# Reshaping a nanobody against a Dabb family protein

The target was a Dabb family protein from Coprobacillaceae, possibly a single domain of it, and the binder was a nanobody. All structures here were models, and every effect on binding was predicted from them rather than measured.

Target sequence: MIKHMVMWNLQEGKTVEDAKMVKSKLEGLKNEIDFLKEIHVYLNYLTSSDRQIVLECLFETEDDLKAYQVHPKHVAVSNFVKSVTNDRVCIDYQM

Starting nanobody: QVQLQESGGGLVQAGGSLRLSCAASGNVLNIALMGWYRQAPGKEREFVAGITVGGKKLYADSVKGRFTISRDNAKNTVYLQMNSLKPEDTAVYYCAVLEENPGDPRGFYAYWGQGTQVTVSS

Predicted structure:
Amino acid sequence: MIKHMVMWNLQEGKTVEDAKMVKSKLEGLKNEIDFLKEIHVYLNYLTSSDRQIVLECLFETEDDLKAYQVHPKHVAVSNFVKSVTNDRVCIDYQM
Amino acid sequence: QVQLQESGGGLVQAGGSLRLSCAASGNVLNIALMGWYRQAPGKEREFVAGITVGGKKLYADSVKGRFTISRDNAKNTVYLQMNSLKPEDTAVYYCAVLEENPGDPRGFYAYWGQGTQVTVSS
């Protein structure tokens, strides 16, 4: 099992409504991508946090993660996420 | 540095079949996907089908059940069998290799073939 975790900040001038849109669009991929086992997005605006948005995904294999990255539905959502976020960090690890 | 050589395009009647092939050569260490995109006049280039390095096959919704992608690893060649062709399948079809870029967290670099015309007449 592979866990894929990504965190972002919102761009300056973007709002909680933009973050909710990021959550909605990313979580909607669950219905479009068969090998995406789990996907959850959490929004956090506590002042102690360095990031406001966290994505968690679960895949059976590393190849499934690679296929997710190139999947056309994910690419479309990723373009939107890129338009409202910055400071992306990512960690992938085997469970 | 990947070089892509496409073949198999042409003119076919609706309901017919074509098979495209694409031979890849050169050094790509981290291929994520090999596959096909298409571009009709006045439209953006769209994904058609692809195979991941692990053999997972991906298809656009518009071609599922009609097109079949396959790969010959010994020849580093990918094939697209296109059955039950429709006039809306008319486009230039591009072979693509998507290379992982570990330094770009969003990504891949795309290498493109020259394109091959597929024309489906009614």
């Amino acid at each position: 099992m592979i866990k894929h975790m990504v965190m972002w900040n919102l761009q300056e001038g973007k709002t909680v409504e933009d973050a909710k849109m990021v959550k909605s669009k990313l979580e909607g991929l669950k219905n479009e991508i068969d090998f995406l086992k789990e996907i959850h997005v959490y929004l956090n605006y506590l002042t102690s946090s360095d990031r406001q948005i966290v994505l968690e995904c679960l895949f059976e294999t590393e190849d499934d993660l690679k296929a997710y990255q190139v999947h056309p539905k994910h690419v479309a959502v990723s373009n939107f996420v890129k338009s409202v976020t910055n400071d992306r960090v990512c960690i992938d690890y085997q469970m | 540095q990947v070089q892509l050589q496409e073949s198999g395009g042409g003119l076919v009647q609706a309901g017919g079949s074509l098979r495209l092939s694409c031979a890849a050569s050169g050094n790509v260490l981290n291929i994520a996907l090999m596959g096909w995109y298409r571009q009709a006049p006045g439209k953006e280039r769209e994904f058609v089908a692809g195979i991941t390095v692990g053999g997972k096959k991906l298809y656009a919704d518009s071609v599922k059940g009609r097109f079949t992608i396959s790969r010959d690893n010994a020849k580093n060649t990918v094939y697209l069998q296109m059955n039950s062709l429709k006039p809306e399948d008319t486009a230039v079809y591009y072979c693509a290799v998507l290379e992982e870029n570990p330094g770009d967290p969003r990504g891949f670099y795309a290498y493109w073939g020259q394109g091959t015309q597929v024309t489906v007449s009614s």

Residues are numbered sequentially along each chain, without an antibody numbering scheme. All substitutions were in the binder.

The starting design sat mainly against target helices. Binder Leu33 in CDR1 and Phe108 in CDR3 rested on target Val70. In CDR2, Thr52 touched target Ala67, the Gly54 backbone hydrogen-bonded to target Asp63, Lys56 paired with target Asp64, and Leu58 lay against target Phe35 and His71. Framework Phe47 and Asp61 met target Pro72 and Lys73, respectively. In CDR3, Glu100 formed a salt bridge with target Lys66, while Arg106 lay against the like-charged target Lys82 and Arg88.

## Mutant 1

The substitutions p.Leu33Met/p.Pro105Glu/p.Phe108His ranked worse than the starting design. Met33 stayed on target Val70, and Glu105 gained a salt bridge with target Arg88, but His108 only grazed the surface around Val70. Weakening that hydrophobic contact may have cost more than the charge pair returned.

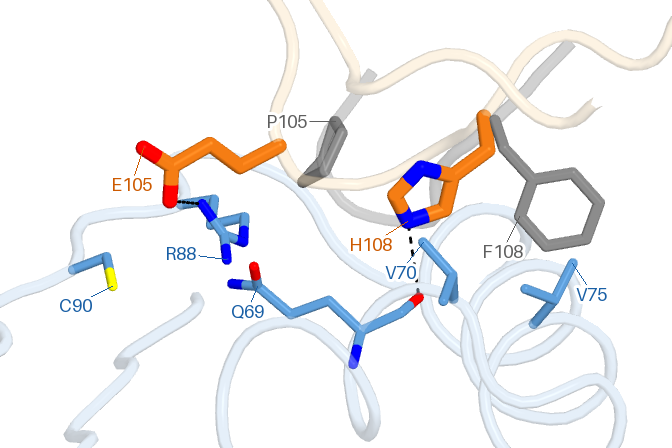
p.Phe108His and p.Pro105Glu near target Val70 and Arg88, with the old binder overlaid on the new pose (old side chains gray, new orange, target blue). Here and below, any dashes link polar atoms that lie close in one sampled model; the text follows the consensus of the predictions, so the two can differ.

## Mutant 2

With p.Thr52Ile/p.Gly54Tyr/p.Lys56Tyr, the design ranked far lower. It could not be placed reliably on the target. Added bulk may have crowded CDR2 against target Asp63 and Ala67, and tyrosine could not replace the charge that Lys56 had offered target Asp64.

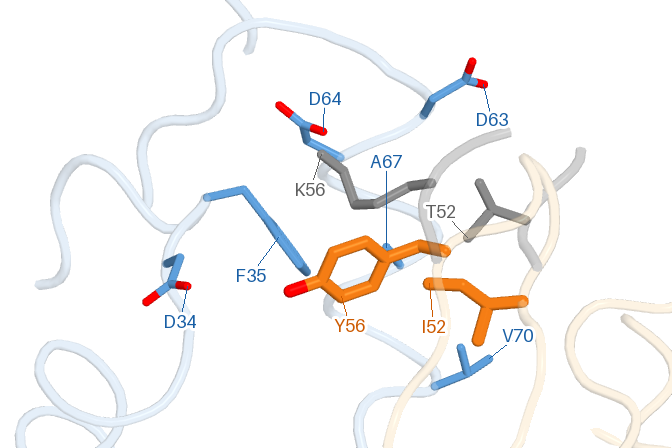
p.Lys56Tyr and p.Thr52Ile with target Phe35, Asp64 and Ala67.

## Mutant 3

The ranking was essentially unchanged by p.Val53Ser/p.Glu100Met/p.Arg106Ser. Ser106 removed a positive charge beside target Lys82 and made a backbone hydrogen bond to it, while Met100 gave up the salt bridge with target Lys66. These effects may have cancelled. Position 53 remained peripheral, and the starting design was kept.

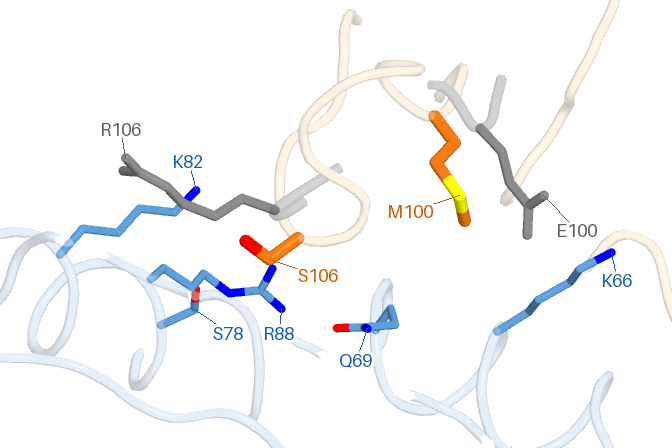
p.Arg106Ser and p.Glu100Met with target Lys66, Lys82 and Arg88.

## Mutant 4

The combination p.Lys56Arg/p.Glu100Leu/p.Arg106His ranked higher and became the best design so far. Arg56 paired with target Asp34 as well as Asp64. Leu100 traded a salt bridge for packing against target Lys66 and Gln69, and the largely neutral His106 hydrogen-bonded to target Arg88. CDR1 also engaged, with Asn30 bonding to target Lys66 and Ala32 touching Lys66 and Val70. Less repulsion and better packing plausibly shared the credit.

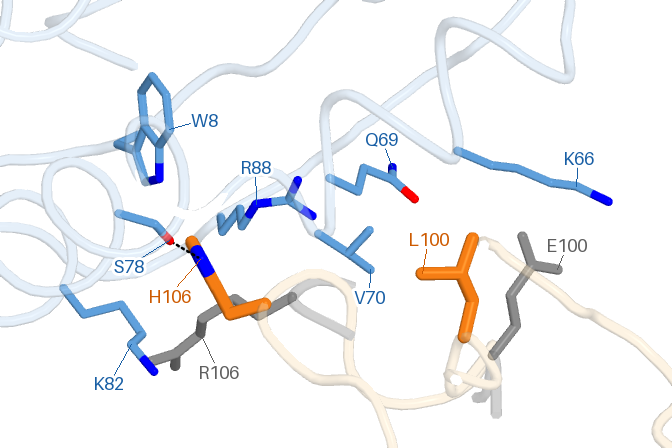
p.Arg106His and p.Glu100Leu with target Lys66, Gln69, Lys82 and Arg88.

## Mutant 5

Adding p.Thr52Ala/p.Asn101Asp/p.His106Thr was predicted to tighten binding, and all three were carried forward. Thr106 stayed against target Lys82 and Arg88 and hydrogen-bonded to Lys82 through both backbone and side chain, a plausible fit for a small hydroxyl residue. Ala52 rested on target Ala67, although CDR2 lost hydrogen bonding to target Asp63. Position 101 had no persistent contact before or after, leaving its role unclear.

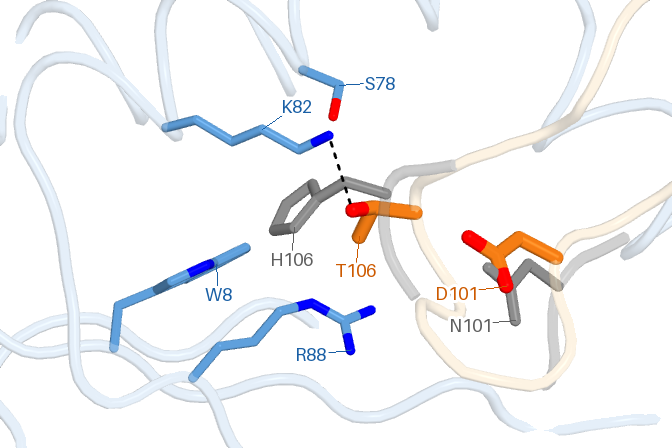
p.His106Thr and p.Asn101Asp with target Ser78, Lys82 and Arg88.

## Mutant 6

Next, p.Leu33Val/p.Leu100Tyr/p.Thr106Ile ranked worse than mutant 5. The pose shifted, and Ile106, lacking a hydroxyl, left target Lys82 and Arg88 for Asn79. Val33 still met target Val70, and Tyr100 gained a hydrogen bond to target Asp92, which apparently did not compensate.

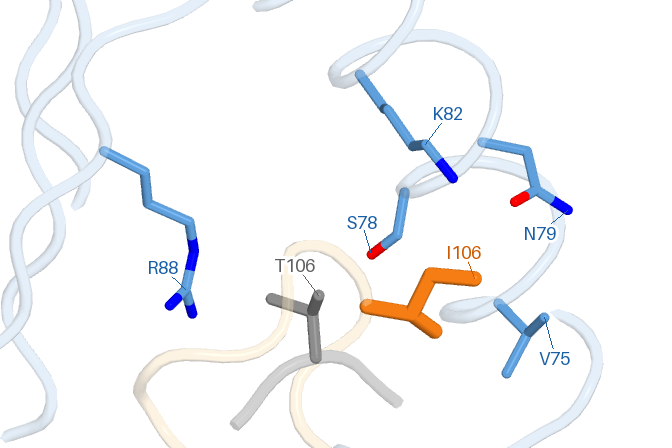
p.Thr106Ile with target Asn79, Lys82 and Arg88.

## Mutant 7

The substitutions p.Val53Tyr/p.Gly54Asn/p.Thr106Trp were expected to hurt badly. No dependable binding arrangement emerged. All three enlarged residues near the target, so crowding beside its Asp63 or Lys82 was possible, but the cause could not be isolated.

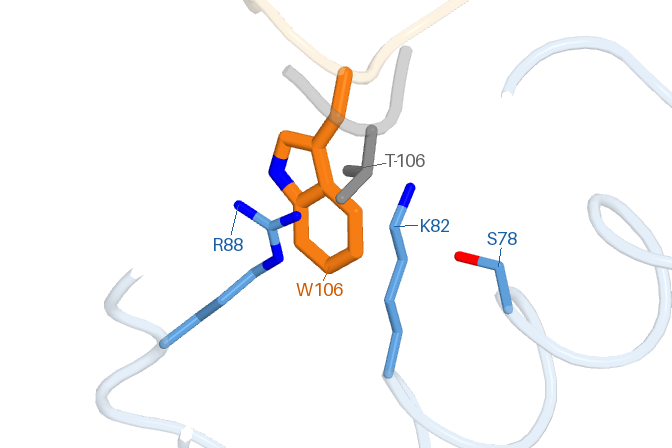
p.Thr106Trp with target Ser78, Lys82 and Arg88.

## Mutant 8

The design carrying p.Val53Ser/p.Arg56Lys/p.Leu58Ile ranked better than mutant 5 and replaced it as the best design so far. The restored Lys56 formed salt bridges with target Glu60 and Asp64, where Arg56 had by then paired only with Asp64. Ile58 preserved the contacts with target Phe35 and His71, Ser53 drew back from target Asp63 and Lys66, and Ala32 regained Lys66. Fuller use of the acidic patch may have helped.

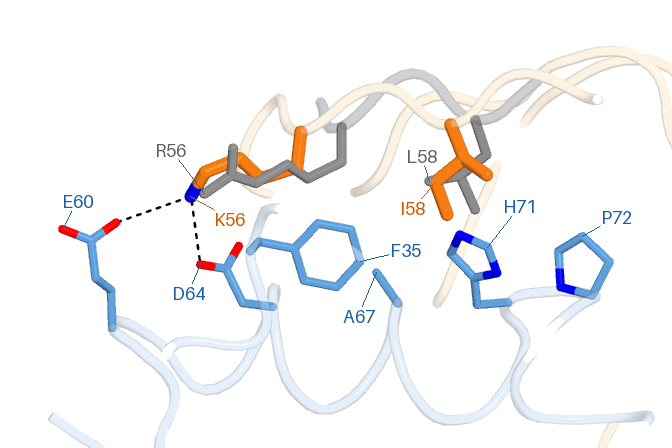
p.Arg56Lys and p.Leu58Ile with target Phe35, Glu60, Asp64 and His71.

## Mutant 9

Against mutant 8, p.Ala32Gly/p.Leu100Met/p.Pro105Glu ranked much lower. Gly32 lost most of alanine's packing, Met100 moved from target Lys66 to Val70, and Asn30 lost its hydrogen bond, leaving Lys66 poorly held. Glu105 again paired with target Arg88 but also approached target Asp92, whose negative charge may have offset that attraction.

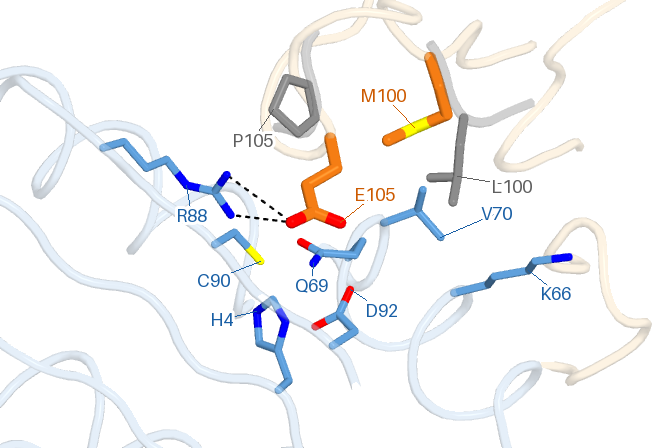
p.Pro105Glu and p.Leu100Met with target Lys66, Val70, Arg88 and Asp92.

## Mutant 10

Much weaker binding was predicted for p.Asn30Thr/p.Leu98Tyr/p.Thr106Ile. The shorter Thr30 no longer bonded to target Lys66, Tyr98 only brushed target Val70 where leucine had packed, and Ala32 lost both those partners. Ile106 remained against target Lys82 and Arg88 but without a hydrogen bond. Both CDR1 and CDR3 thus appeared to loosen.

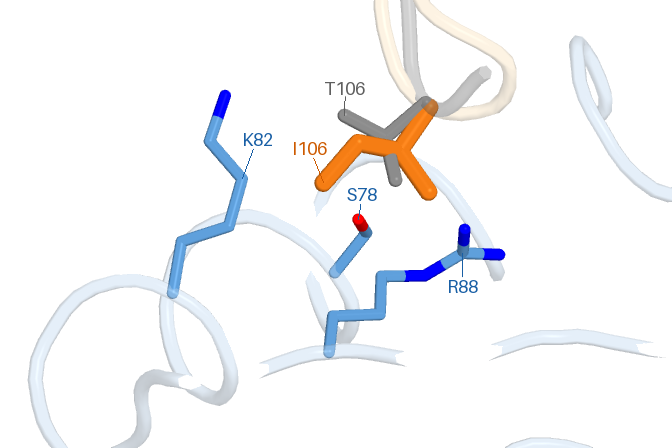
p.Thr106Ile with target Ser78, Lys82 and Arg88.

## Mutant 11

The trio p.Leu33Gly/p.Ser53Tyr/p.Lys56Leu ranked far worse. Its position on the target was uncertain. Glycine removed a side chain from target Val70, leucine could not pair with target Glu60 and Asp64, and tyrosine added bulk near target Asp63. Any of these could have unseated it.

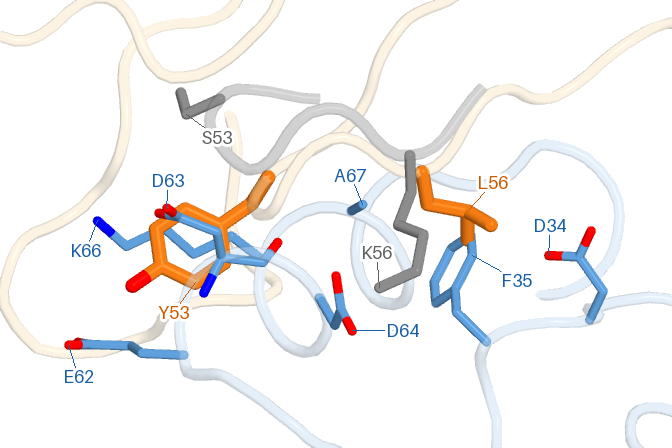
p.Lys56Leu and p.Ser53Tyr, overlaid on the earlier design's pose, with target Phe35, Asp63 and Asp64.

## Mutant 12

Introducing p.Ser53Pro/p.Gly54Arg/p.Pro105Arg lowered the ranking. CDR2 gained contacts, with Pro53 on target Lys66 and Arg54 on target Asp63, but Asn30 and Ala32 lost theirs. Arg105 scarcely reached target Arg88, where proline had packed, and was a poor charge match for it. The losses seemed to outweigh the CDR2 gains.

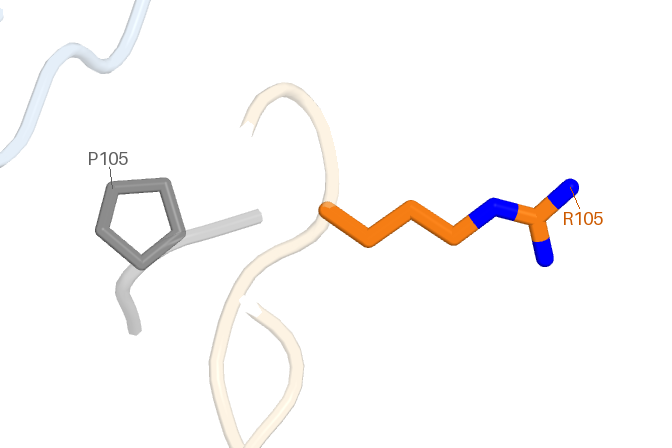
p.Pro105Arg, with the old binder overlaid on the new pose and no target residue near enough to draw.

## Mutant 13

With p.Ala52Ile/p.Gly54Arg/p.Thr106Gln, the design ranked far lower. It had no trustworthy pose. Because mutant 12 had docked with Arg54, suspicion fell more on the longer Gln106 beside target Lys82 or on Ile52 beside target Ala67. Ile52 had also been present in the poorly placed mutant 2.

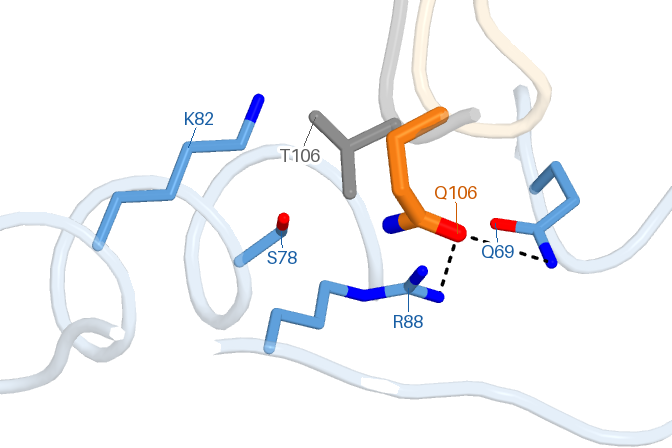
p.Thr106Gln with target Ser78, Lys82 and Arg88.

## Mutant 14

The substitutions p.Leu100Met/p.Thr106Ser/p.Phe108Gly were predicted to weaken binding greatly. Gly108 removed the ring that had covered target Val70 and Val75, Met100 left target Lys66, and the pose moved, detaching Asn30 and Ala32. Ser106 hydrogen-bonded to target Ser78 and Lys82, but this apparently could not replace the lost hydrophobic packing.

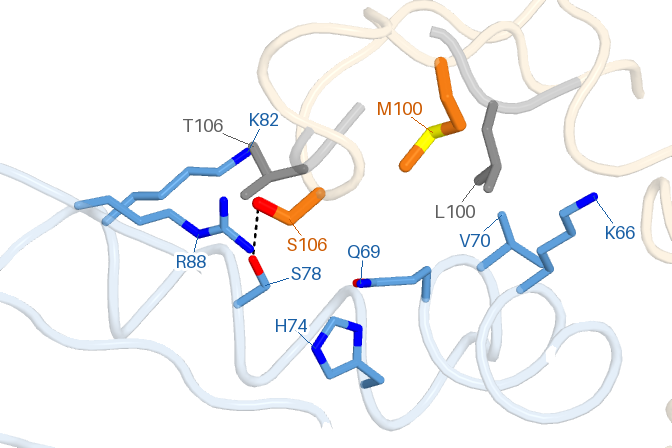
p.Thr106Ser and p.Leu100Met with target Lys66, Val70, Ser78 and Lys82.

## Mutant 15

The design with p.Ala32Val/p.Ser53Val/p.Lys56Arg ranked about level with mutant 8, which was retained. Val32 kept alanine's partners, and Val53 rested on target Asp63, though Asn30 lost its hydrogen bond. Arg56 paired with target Glu60 and Asp64 just as lysine had, suggesting that positive charge mattered more than which residue supplied it.

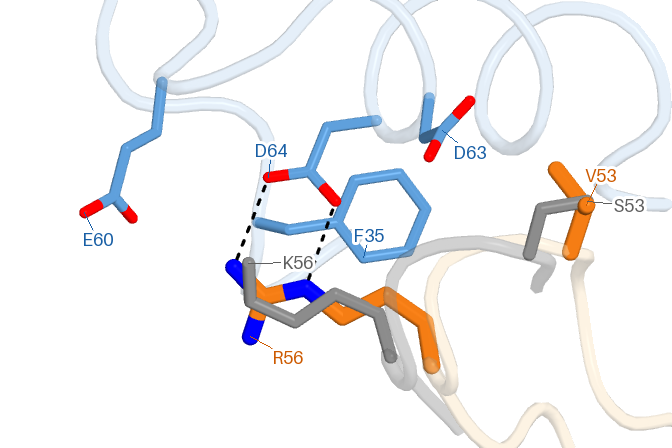
p.Lys56Arg and p.Ser53Val with target Glu60, Asp63 and Asp64.

## Mutant 16

A far worse ranking followed p.Ser53Leu/p.Ile58Pro/p.Leu100Thr. The complex could not be modelled with confidence. Proline may have distorted the strand facing target Phe35 and His71, while threonine offered target Lys66 less nonpolar surface and leucine enlarged position 53.

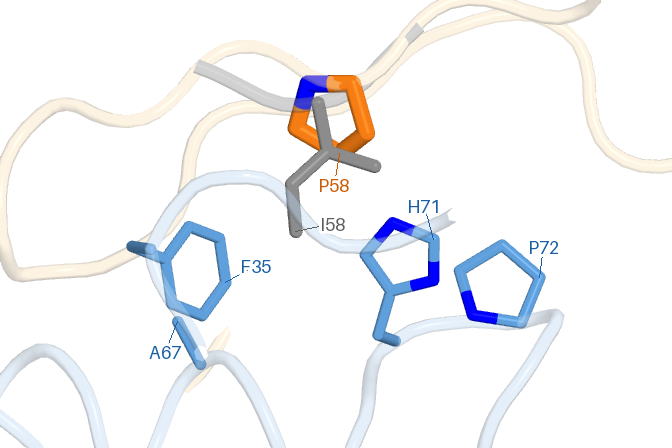
p.Ile58Pro with target Phe35, His71 and Pro72.

## Mutant 17

The combination p.Ala32Gly/p.Ile58Leu/p.Thr106Ser ranked much lower than mutant 8. Gly32 again withdrew from target Lys66 and Val70, and Asn30 lost its hydrogen bond. Leu58 kept target His71 but not Phe35, while Ser106 kept a backbone hydrogen bond to target Lys82 but no longer packed against it. These small losses probably added up.

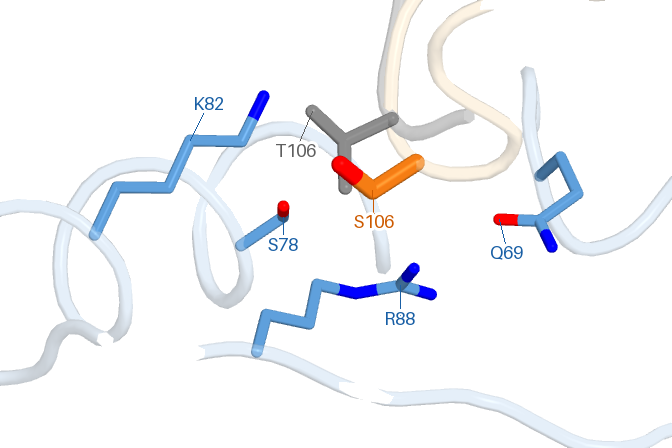
p.Thr106Ser with target Ser78, Lys82 and Arg88.

## Mutant 18

The set p.Ser53Lys/p.Leu98Thr/p.Thr106Asp was expected to hurt considerably. Asp106 formed a salt bridge with target Arg88 but stopped packing on Lys82. Lys53 found no stable partner, and Thr98 still touched target Val70. Elsewhere, Asn30 and Ala32 released target Lys66, and Asp61 lost target Lys73, so the new charge pair seemed insufficient compensation.

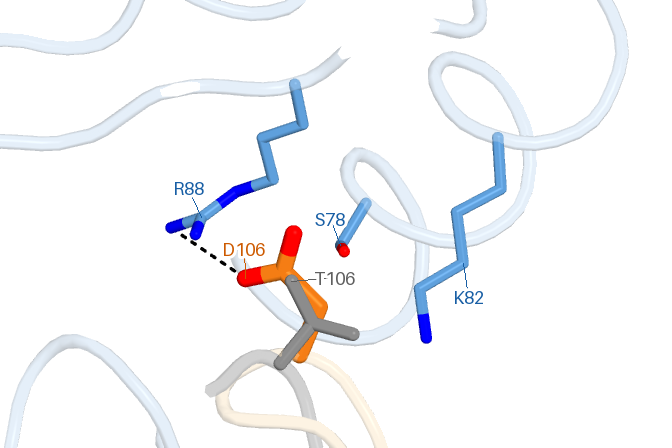
p.Thr106Asp with target Ser78, Lys82 and Arg88.

## The final design

Mutant 8 was the best overall. It ranked far higher than the start and had a confidently predicted interface. Its net substitutions were p.Thr52Ala/p.Val53Ser/p.Leu58Ile/p.Glu100Leu/p.Asn101Asp/p.Arg106Thr.

Final sequence: QVQLQESGGGLVQAGGSLRLSCAASGNVLNIALMGWYRQAPGKEREFVAGIASGGKKIYADSVKGRFTISRDNAKNTVYLQMNSLKPEDTAVYYCAVLELDPGDPTGFYAYWGQGTQVTVSS

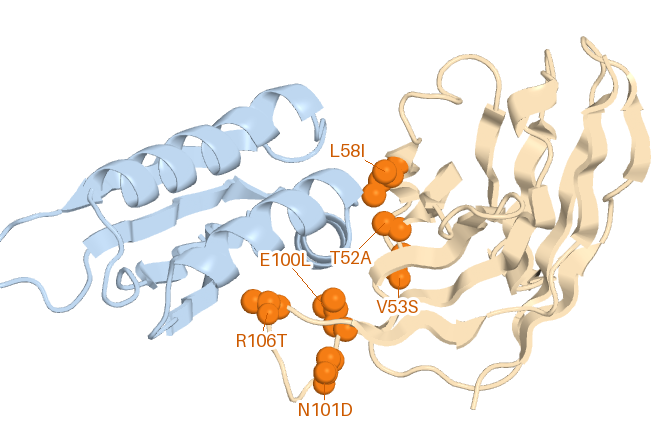
The final complex, with the target pale blue, the binder pale orange and side chains differing from the start as orange spheres.

## What this target wants

Because substitutions always came in groups, these preferences were inferred from patterns.

The predictions favored hydrophobic cover for target Val70, supplied by binder Ala32, Leu33, Leu98 and Phe108. Target Lys66 was best held by Ala32, Leu100 and a hydrogen bond from Asn30. They also favored lysine or arginine at binder position 56 for target Glu60 and Asp64, and a branched aliphatic residue at 58 for target Phe35 and His71. At target Lys82 and Arg88, the preferred pairing was Pro105 with the small, neutral, hydrogen-bonding Thr106. Framework Phe47 and Asp61 completed the interface at target Pro72 and Lys73.

The predictions disfavored designs with large side chains at binder positions 52–54, glycine at 32, 33 or 108, proline at 58, or a charge at 105. Acidic residues that reached target Arg88 never improved a design's ranking, and a new salt bridge appeared to be a poor trade for packing lost elsewhere.